The target, a DUF985 domain-containing protein: MDSESSPRGDRATSDRPATAAALDLSPHPEGGWYRETWRSEVTVHPEGYPGGRPSATAIHFLLPPGEESRWHTVRSAELWLWHSGGPLHLDLGGSGHTPSGQPSRLVLGPDLERGQVLQAVVPPGVWQRAEPAGDDEVLVSCIVSPGFSFEDFRMLDG

The starting design, a 66-residue minibinder: QMSPAEMEFLYKFGARMIEFLAERGDEDVPELRAMLEEARNNPEEFVEFMDLLDEYQWRQYRRRRQ

The binder meets the site with its first and third helices. Helix 1 lies against target His28, Pro29, Tyr34, Phe150, Phe153 and Met155, a patch rich in rings and nonpolar surface, and extends to target Asp24. Helix 3 shares target Phe150 and runs along the more polar target strand from Arg35 to Arg39.

All structures and binding outcomes here are computer predictions, not measurements. Each trial makes substitutions in the template, meaning the best design so far.

Would Lys12Glu make a stronger or a weaker candidate? Stronger, the prediction says, and it becomes the template. Lys12, on binder helix 1, has no steady contact, while the glutamate just grazes target Pro29, and binder Arg16 now settles against that proline too. The charge reversal may help position Arg16, a helical turn away, but such light contacts leave the cause uncertain.

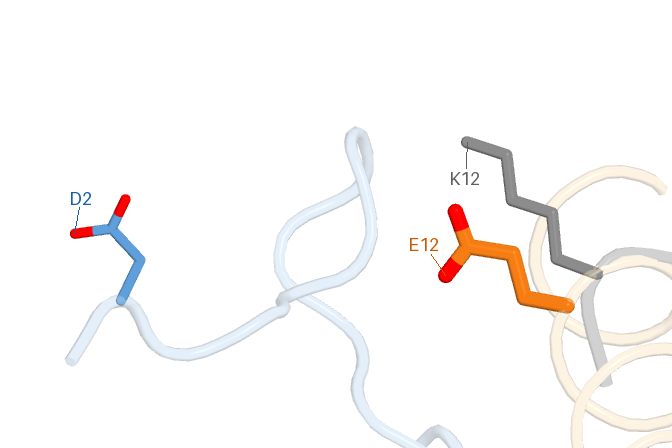
Lys12Glu is shown with target Asp2, with the old side chain in gray, the new one in orange and the target in blue. These views use one predicted model apiece and draw its polar contacts as dashes; the text counts only contacts that most of the models share.

Should we worry that Glu6Arg with Val47Ile might wreck binding? No, predicted binding is about the same, and the template stays. On helix 1, arginine trades the glutamate's hydrogen bond to the target Met155 backbone for bonds to the backbone of target Phe150 and Phe153, but brings its positive charge near target Arg154. These effects may cancel. On helix 3, isoleucine rests on target Phe150 and Glu151 just as valine does.

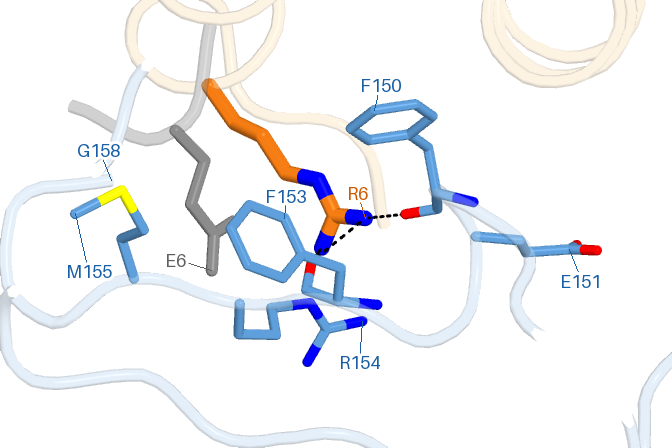
Glu6Arg is shown with target Phe150, Phe153, Arg154 and Met155.

What happens if we go with Glu6Leu and Asp51Glu? Predicted binding weakens, so neither is kept. The variant has no reliable pose, leaving only the old contacts as clues. A leucine side chain cannot hydrogen-bond to the target Met155 backbone. Binder Asp51, on helix 3, bonds to target Ser149 and the Phe150 backbone, an arrangement the longer glutamate may overshoot.

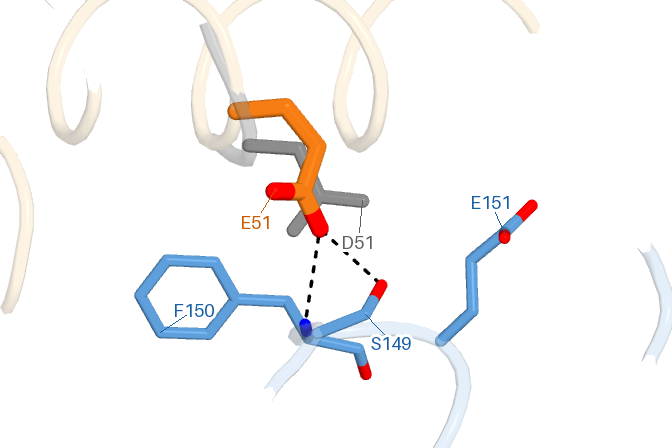
Asp51Glu is shown with target Ser149, Phe150 and Glu151.

Is the design stronger or weaker with Glu23Tyr and Gln57Val? Weaker, by prediction, and the template stands. Binder Glu23 hydrogen-bonds to target Thr13, while binder Gln57 only brushes target Ser26 and Tyr34. Tyrosine may disrupt that bond, and valine generally suits helices less well than glutamine, but the new complex is too uncertain to confirm either idea.

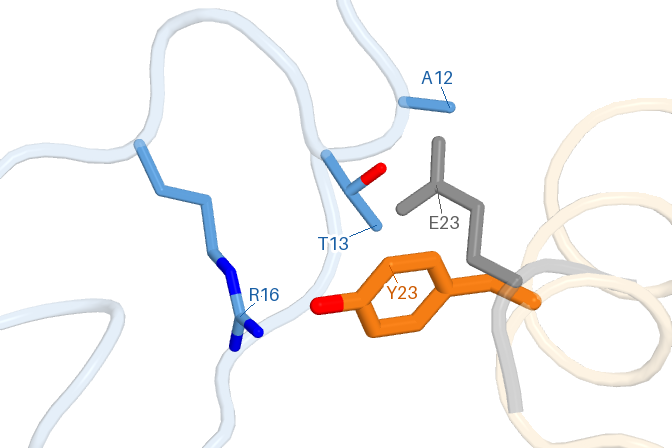
Glu23Tyr is shown with target Ala12, Thr13 and Arg16.

Is there reason to fear Phe9Tyr, Phe20Ile and Asp54Thr together? Yes, binding is predicted to worsen, and all are dropped. In the template, Phe9 nestles among target His28, Pro29, Glu30, Phe153 and Met155, Phe20 covers target Asp24 to Ser26, and Asp54 forms a salt bridge with target Arg39. The variant adds a hydroxyl to a largely nonpolar contact and puts beta-branched residues into both helices. Without a dependable structure, none can be singled out.

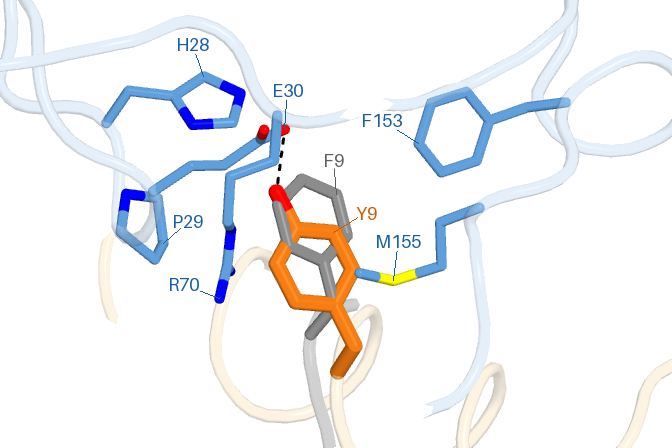
Phe9Tyr is shown with target His28, Pro29, Glu30, Phe153 and Met155.

What do Phe9Leu and Arg16Ile do to binding? It is expected to weaken, so the template is unchanged. Leucine removes the aromatic ring lying against target Phe153, and isoleucine cannot reproduce binder Arg16's hydrogen bond to the target His28 backbone. Either loss could matter, though the variant cannot be placed with confidence.

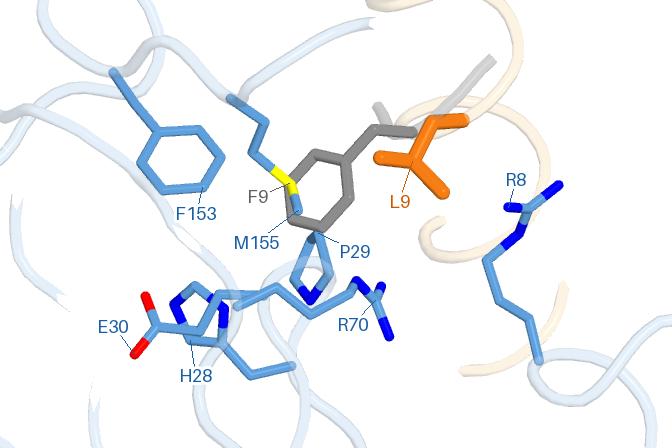
Phe9Leu is shown with target His28, Pro29, Phe153 and Met155.

Would Ser3Lys, Arg16Leu and Arg24Lys give a stronger or a weaker binder? A weaker one, as modelled, and it is set aside. Binder Lys3, in the opening loop, gains a salt bridge to target Asp157, and Lys24 preserves the one to target Asp24. Binder Leu16, however, gives up target His28 and Pro29 for Arg8 and Pro27, and binder Asp54 loses its bridge to target Arg39. The polar losses may outweigh the new charge pair.

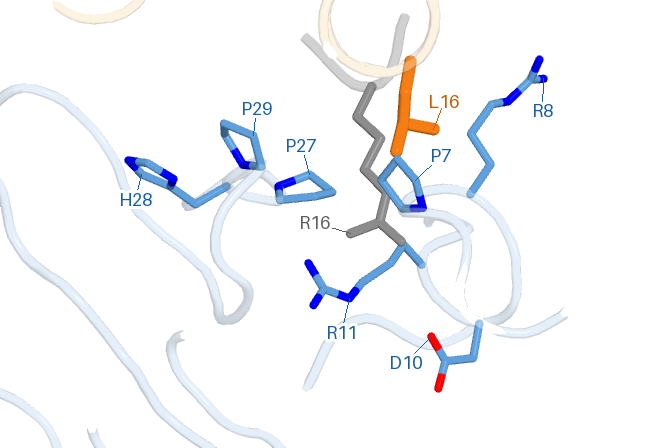
Arg16Leu is shown with target Arg8, Pro27, His28 and Pro29.

Should Asp51Ser with Asp54Glu worry us? Yes, computed binding worsens, and the template keeps both aspartates. On helix 3, serine may be too short to bond with both target Ser149 and the Phe150 backbone, while glutamate retains a negative charge at a position close to target Glu36. These remain guesses, since no trustworthy pose emerges.

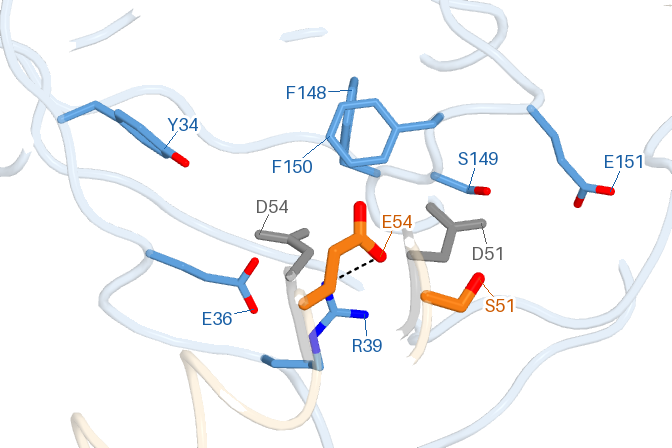
Asp51Ser and Asp54Glu are shown with target Glu36, Arg39, Ser149 and Phe150.

What happens with Arg24Ala and Arg62Tyr? Binding is predicted to get weaker, and the pair is discarded. Binder Arg24 forms a salt bridge with target Asp24, as binder Arg62 does with target Glu41. Neutral replacements cannot maintain those pairings, a plausible cost, although the variant's placement is unresolved.

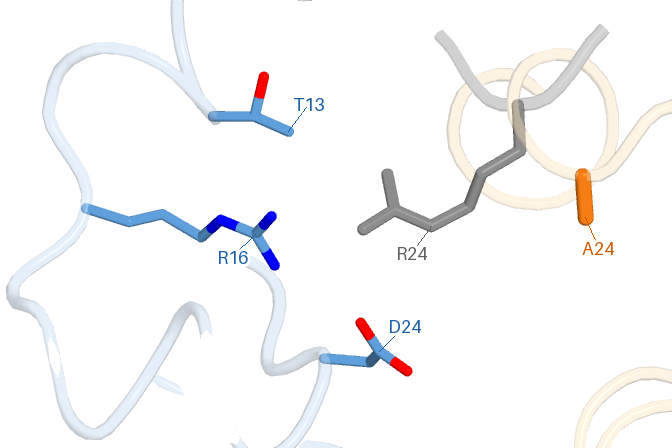
Arg24Ala is shown with target Thr13, Arg16 and Asp24.

Does Phe13Trp with Asp51Asn make a stronger or a weaker candidate? Stronger, according to the prediction, and both enter the template. On helix 1, tryptophan keeps the packing against target His28, Pro29, Tyr34 and Phe150 and adds a hydrogen bond to Tyr34, something a phenylalanine ring lacks the NH to do. Asparagine preserves the bonds to target Ser149 and the Phe150 backbone while removing a negative charge beside target Glu151. Either could contribute, as each keeps the existing fit while adjusting its chemistry.

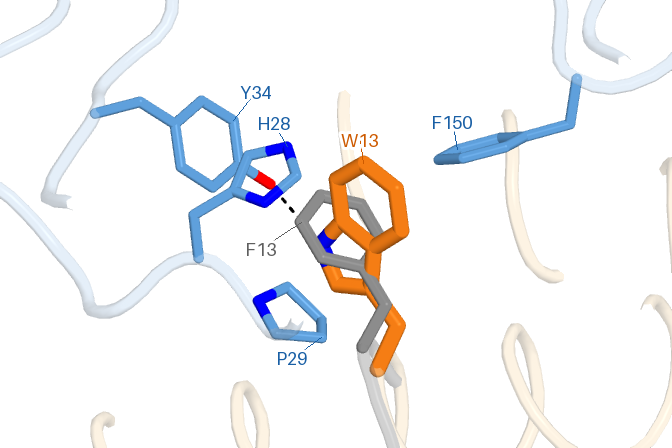
Phe13Trp is shown with target His28, Pro29, Tyr34 and Phe150.

Might Glu19Asp, Gln57Ser and Tyr61Trp wreck binding? No, they are predicted to enhance it, and all are carried forward. Binder position 19 has no steady contact either way. Serine gives up the glutamine's hydrogen bond to target Ser26 and only skims target Arg35. Late in helix 3, tryptophan exchanges the tyrosine's bond to target Arg35 for one to Asp24, and spreads across target Asp24, Arg35 and Thr37. That broader cover may explain the gain, perhaps with the small serine making room.

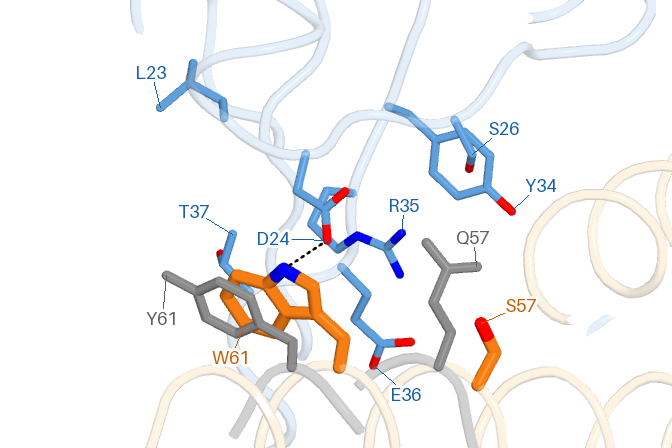
Tyr61Trp and Gln57Ser are shown with target Asp24, Ser26, Arg35 and Thr37.

What happens if we make Phe9Leu alone? Predicted binding gets far weaker, so phenylalanine stays. Leucine still reaches target Pro29 and Met155 but loses His28, Glu30 and Phe153, and neighbouring binder Leu10 also slips off target Phe153. Here the cost belongs to a single substitution, suggesting that this spot needs a broad, flat ring and that hydrophobicity alone is insufficient.

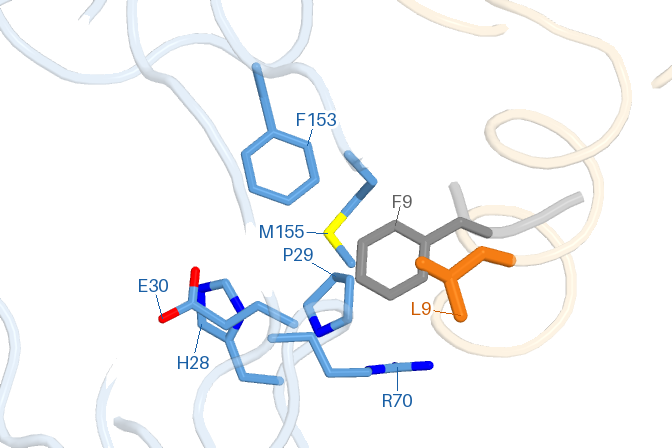
Phe9Leu is shown with target His28, Pro29, Glu30, Phe153 and Met155.

Would Asp54Gln with Trp58Tyr be stronger or weaker? Stronger, as computed, and this becomes the template. Glutamine sacrifices the salt bridge to target Arg39, but removes a like charge near target Glu36 and both packs against and hydrogen-bonds to target Tyr34. Tyrosine covers the same target stretch as tryptophan, Glu36 to Arg39. The contacts point toward position 54, though the two substitutions are not tested apart.

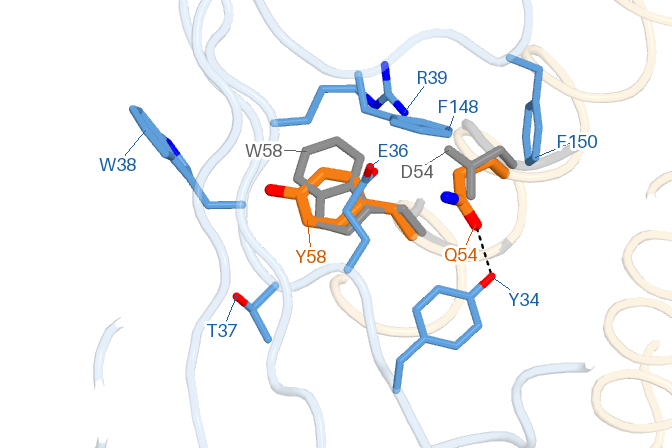
Asp54Gln and Trp58Tyr are shown with target Tyr34, Glu36, Thr37, Trp38 and Arg39.

Should we be concerned about Phe9Leu with Glu12Tyr? Yes, binding is expected to worsen, and neither is adopted. Binder Leu9 holds only target Met155, Tyr12 leaves target Pro29 for Pro7, and binder Arg16 loses target Pro29 as well. Helix 1 appears to loosen its hold on that loop, consistent with the result for leucine alone.

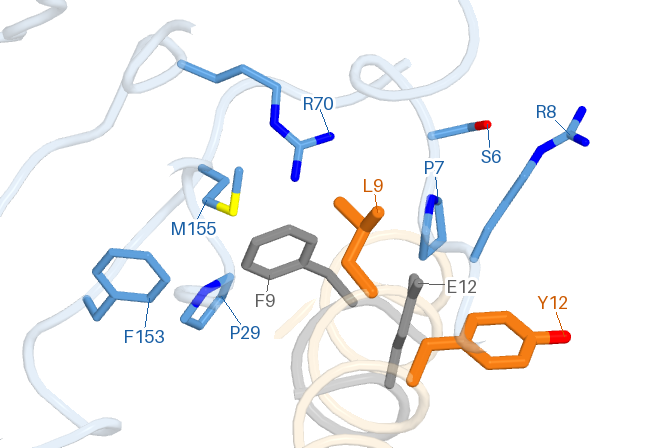
Phe9Leu and Glu12Tyr are shown with target Pro7, Pro29, Phe153 and Met155.

What comes of Ala5Val, Glu12Lys and Tyr58Ile? Predicted binding falls steeply, and the template is retained. Valine gains packing on target Asp157, but lysine loses target Pro29 and reverses the earlier favorable charge swap. Isoleucine touches target Glu36 and Thr37 without reaching Trp38 or Arg39. The restored lysine and the missing ring are both plausible causes.

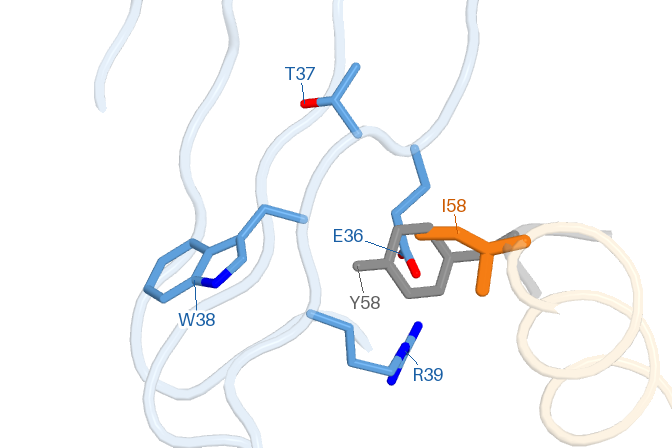
Tyr58Ile is shown with target Glu36, Thr37, Trp38 and Arg39.

Is the candidate stronger or weaker with Gln1Gly and Phe20Asn? Neither, as predicted binding is roughly equivalent, and the template stays. The binder's first residue has no steady contact in either form. Asparagine gives up packing on target Arg16, Asp24 and Leu25, keeps Ser26 and hydrogen-bonds to target Arg35. In this fairly polar area, the bond may make up for the lost ring.

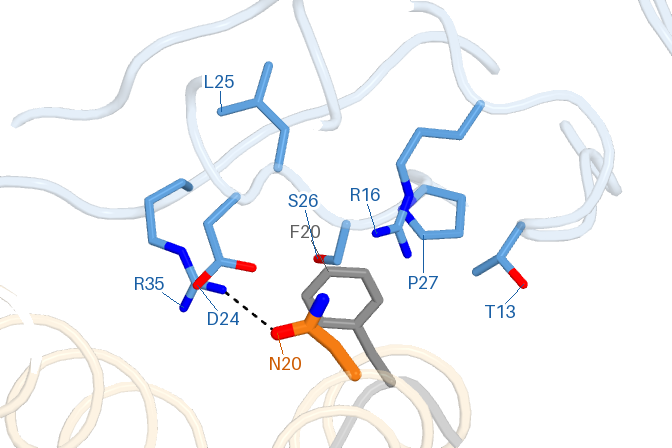
Phe20Asn is shown with target Arg16, Asp24, Leu25, Ser26 and Arg35.

The best design overall carries Lys12Glu, Phe13Trp, Glu19Asp, Asp51Asn, Asp54Gln, Gln57Ser, Trp58Tyr and Tyr61Trp. It is predicted to bind far better than the start, and its interface is modelled with confidence.

Its sequence: QMSPAEMEFLYEWGARMIDFLAERGDEDVPELRAMLEEARNNPEEFVEFMNLLQEYSYRQWRRRRQ

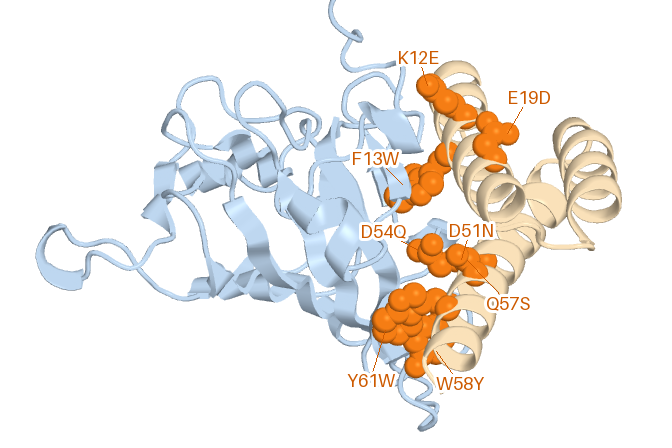
The final complex is shown with the target in pale blue, the binder in pale orange and the side chains that differ from the start as orange spheres.

For this target, the predictions favor an aromatic core on binder helix 1: phenylalanine at 9 against target Pro29, Phe153 and Met155, and tryptophan at 13 bonding to target Tyr34. Binder Leu10, Val47 and Met50 add nonpolar packing around target Phe150, and glutamate is preferred to lysine at binder position 12.

On helix 3, they favor neutral amides near the target's glutamates, with asparagine at 51 and glutamine at 54, along with rings over the target strand, tyrosine at 58 and tryptophan at 61. These choices, like Trp13, succeed in combinations, so their individual worth is inferred. Binder positions 1 and 20 appear more forgiving.

The clearest thing to avoid is leucine at binder position 9. With less certainty, the predictions also discourage removing the ring at 58, lengthening or shortening the side chain at 51, and replacing binder Arg16 or Arg24 with a nonpolar residue.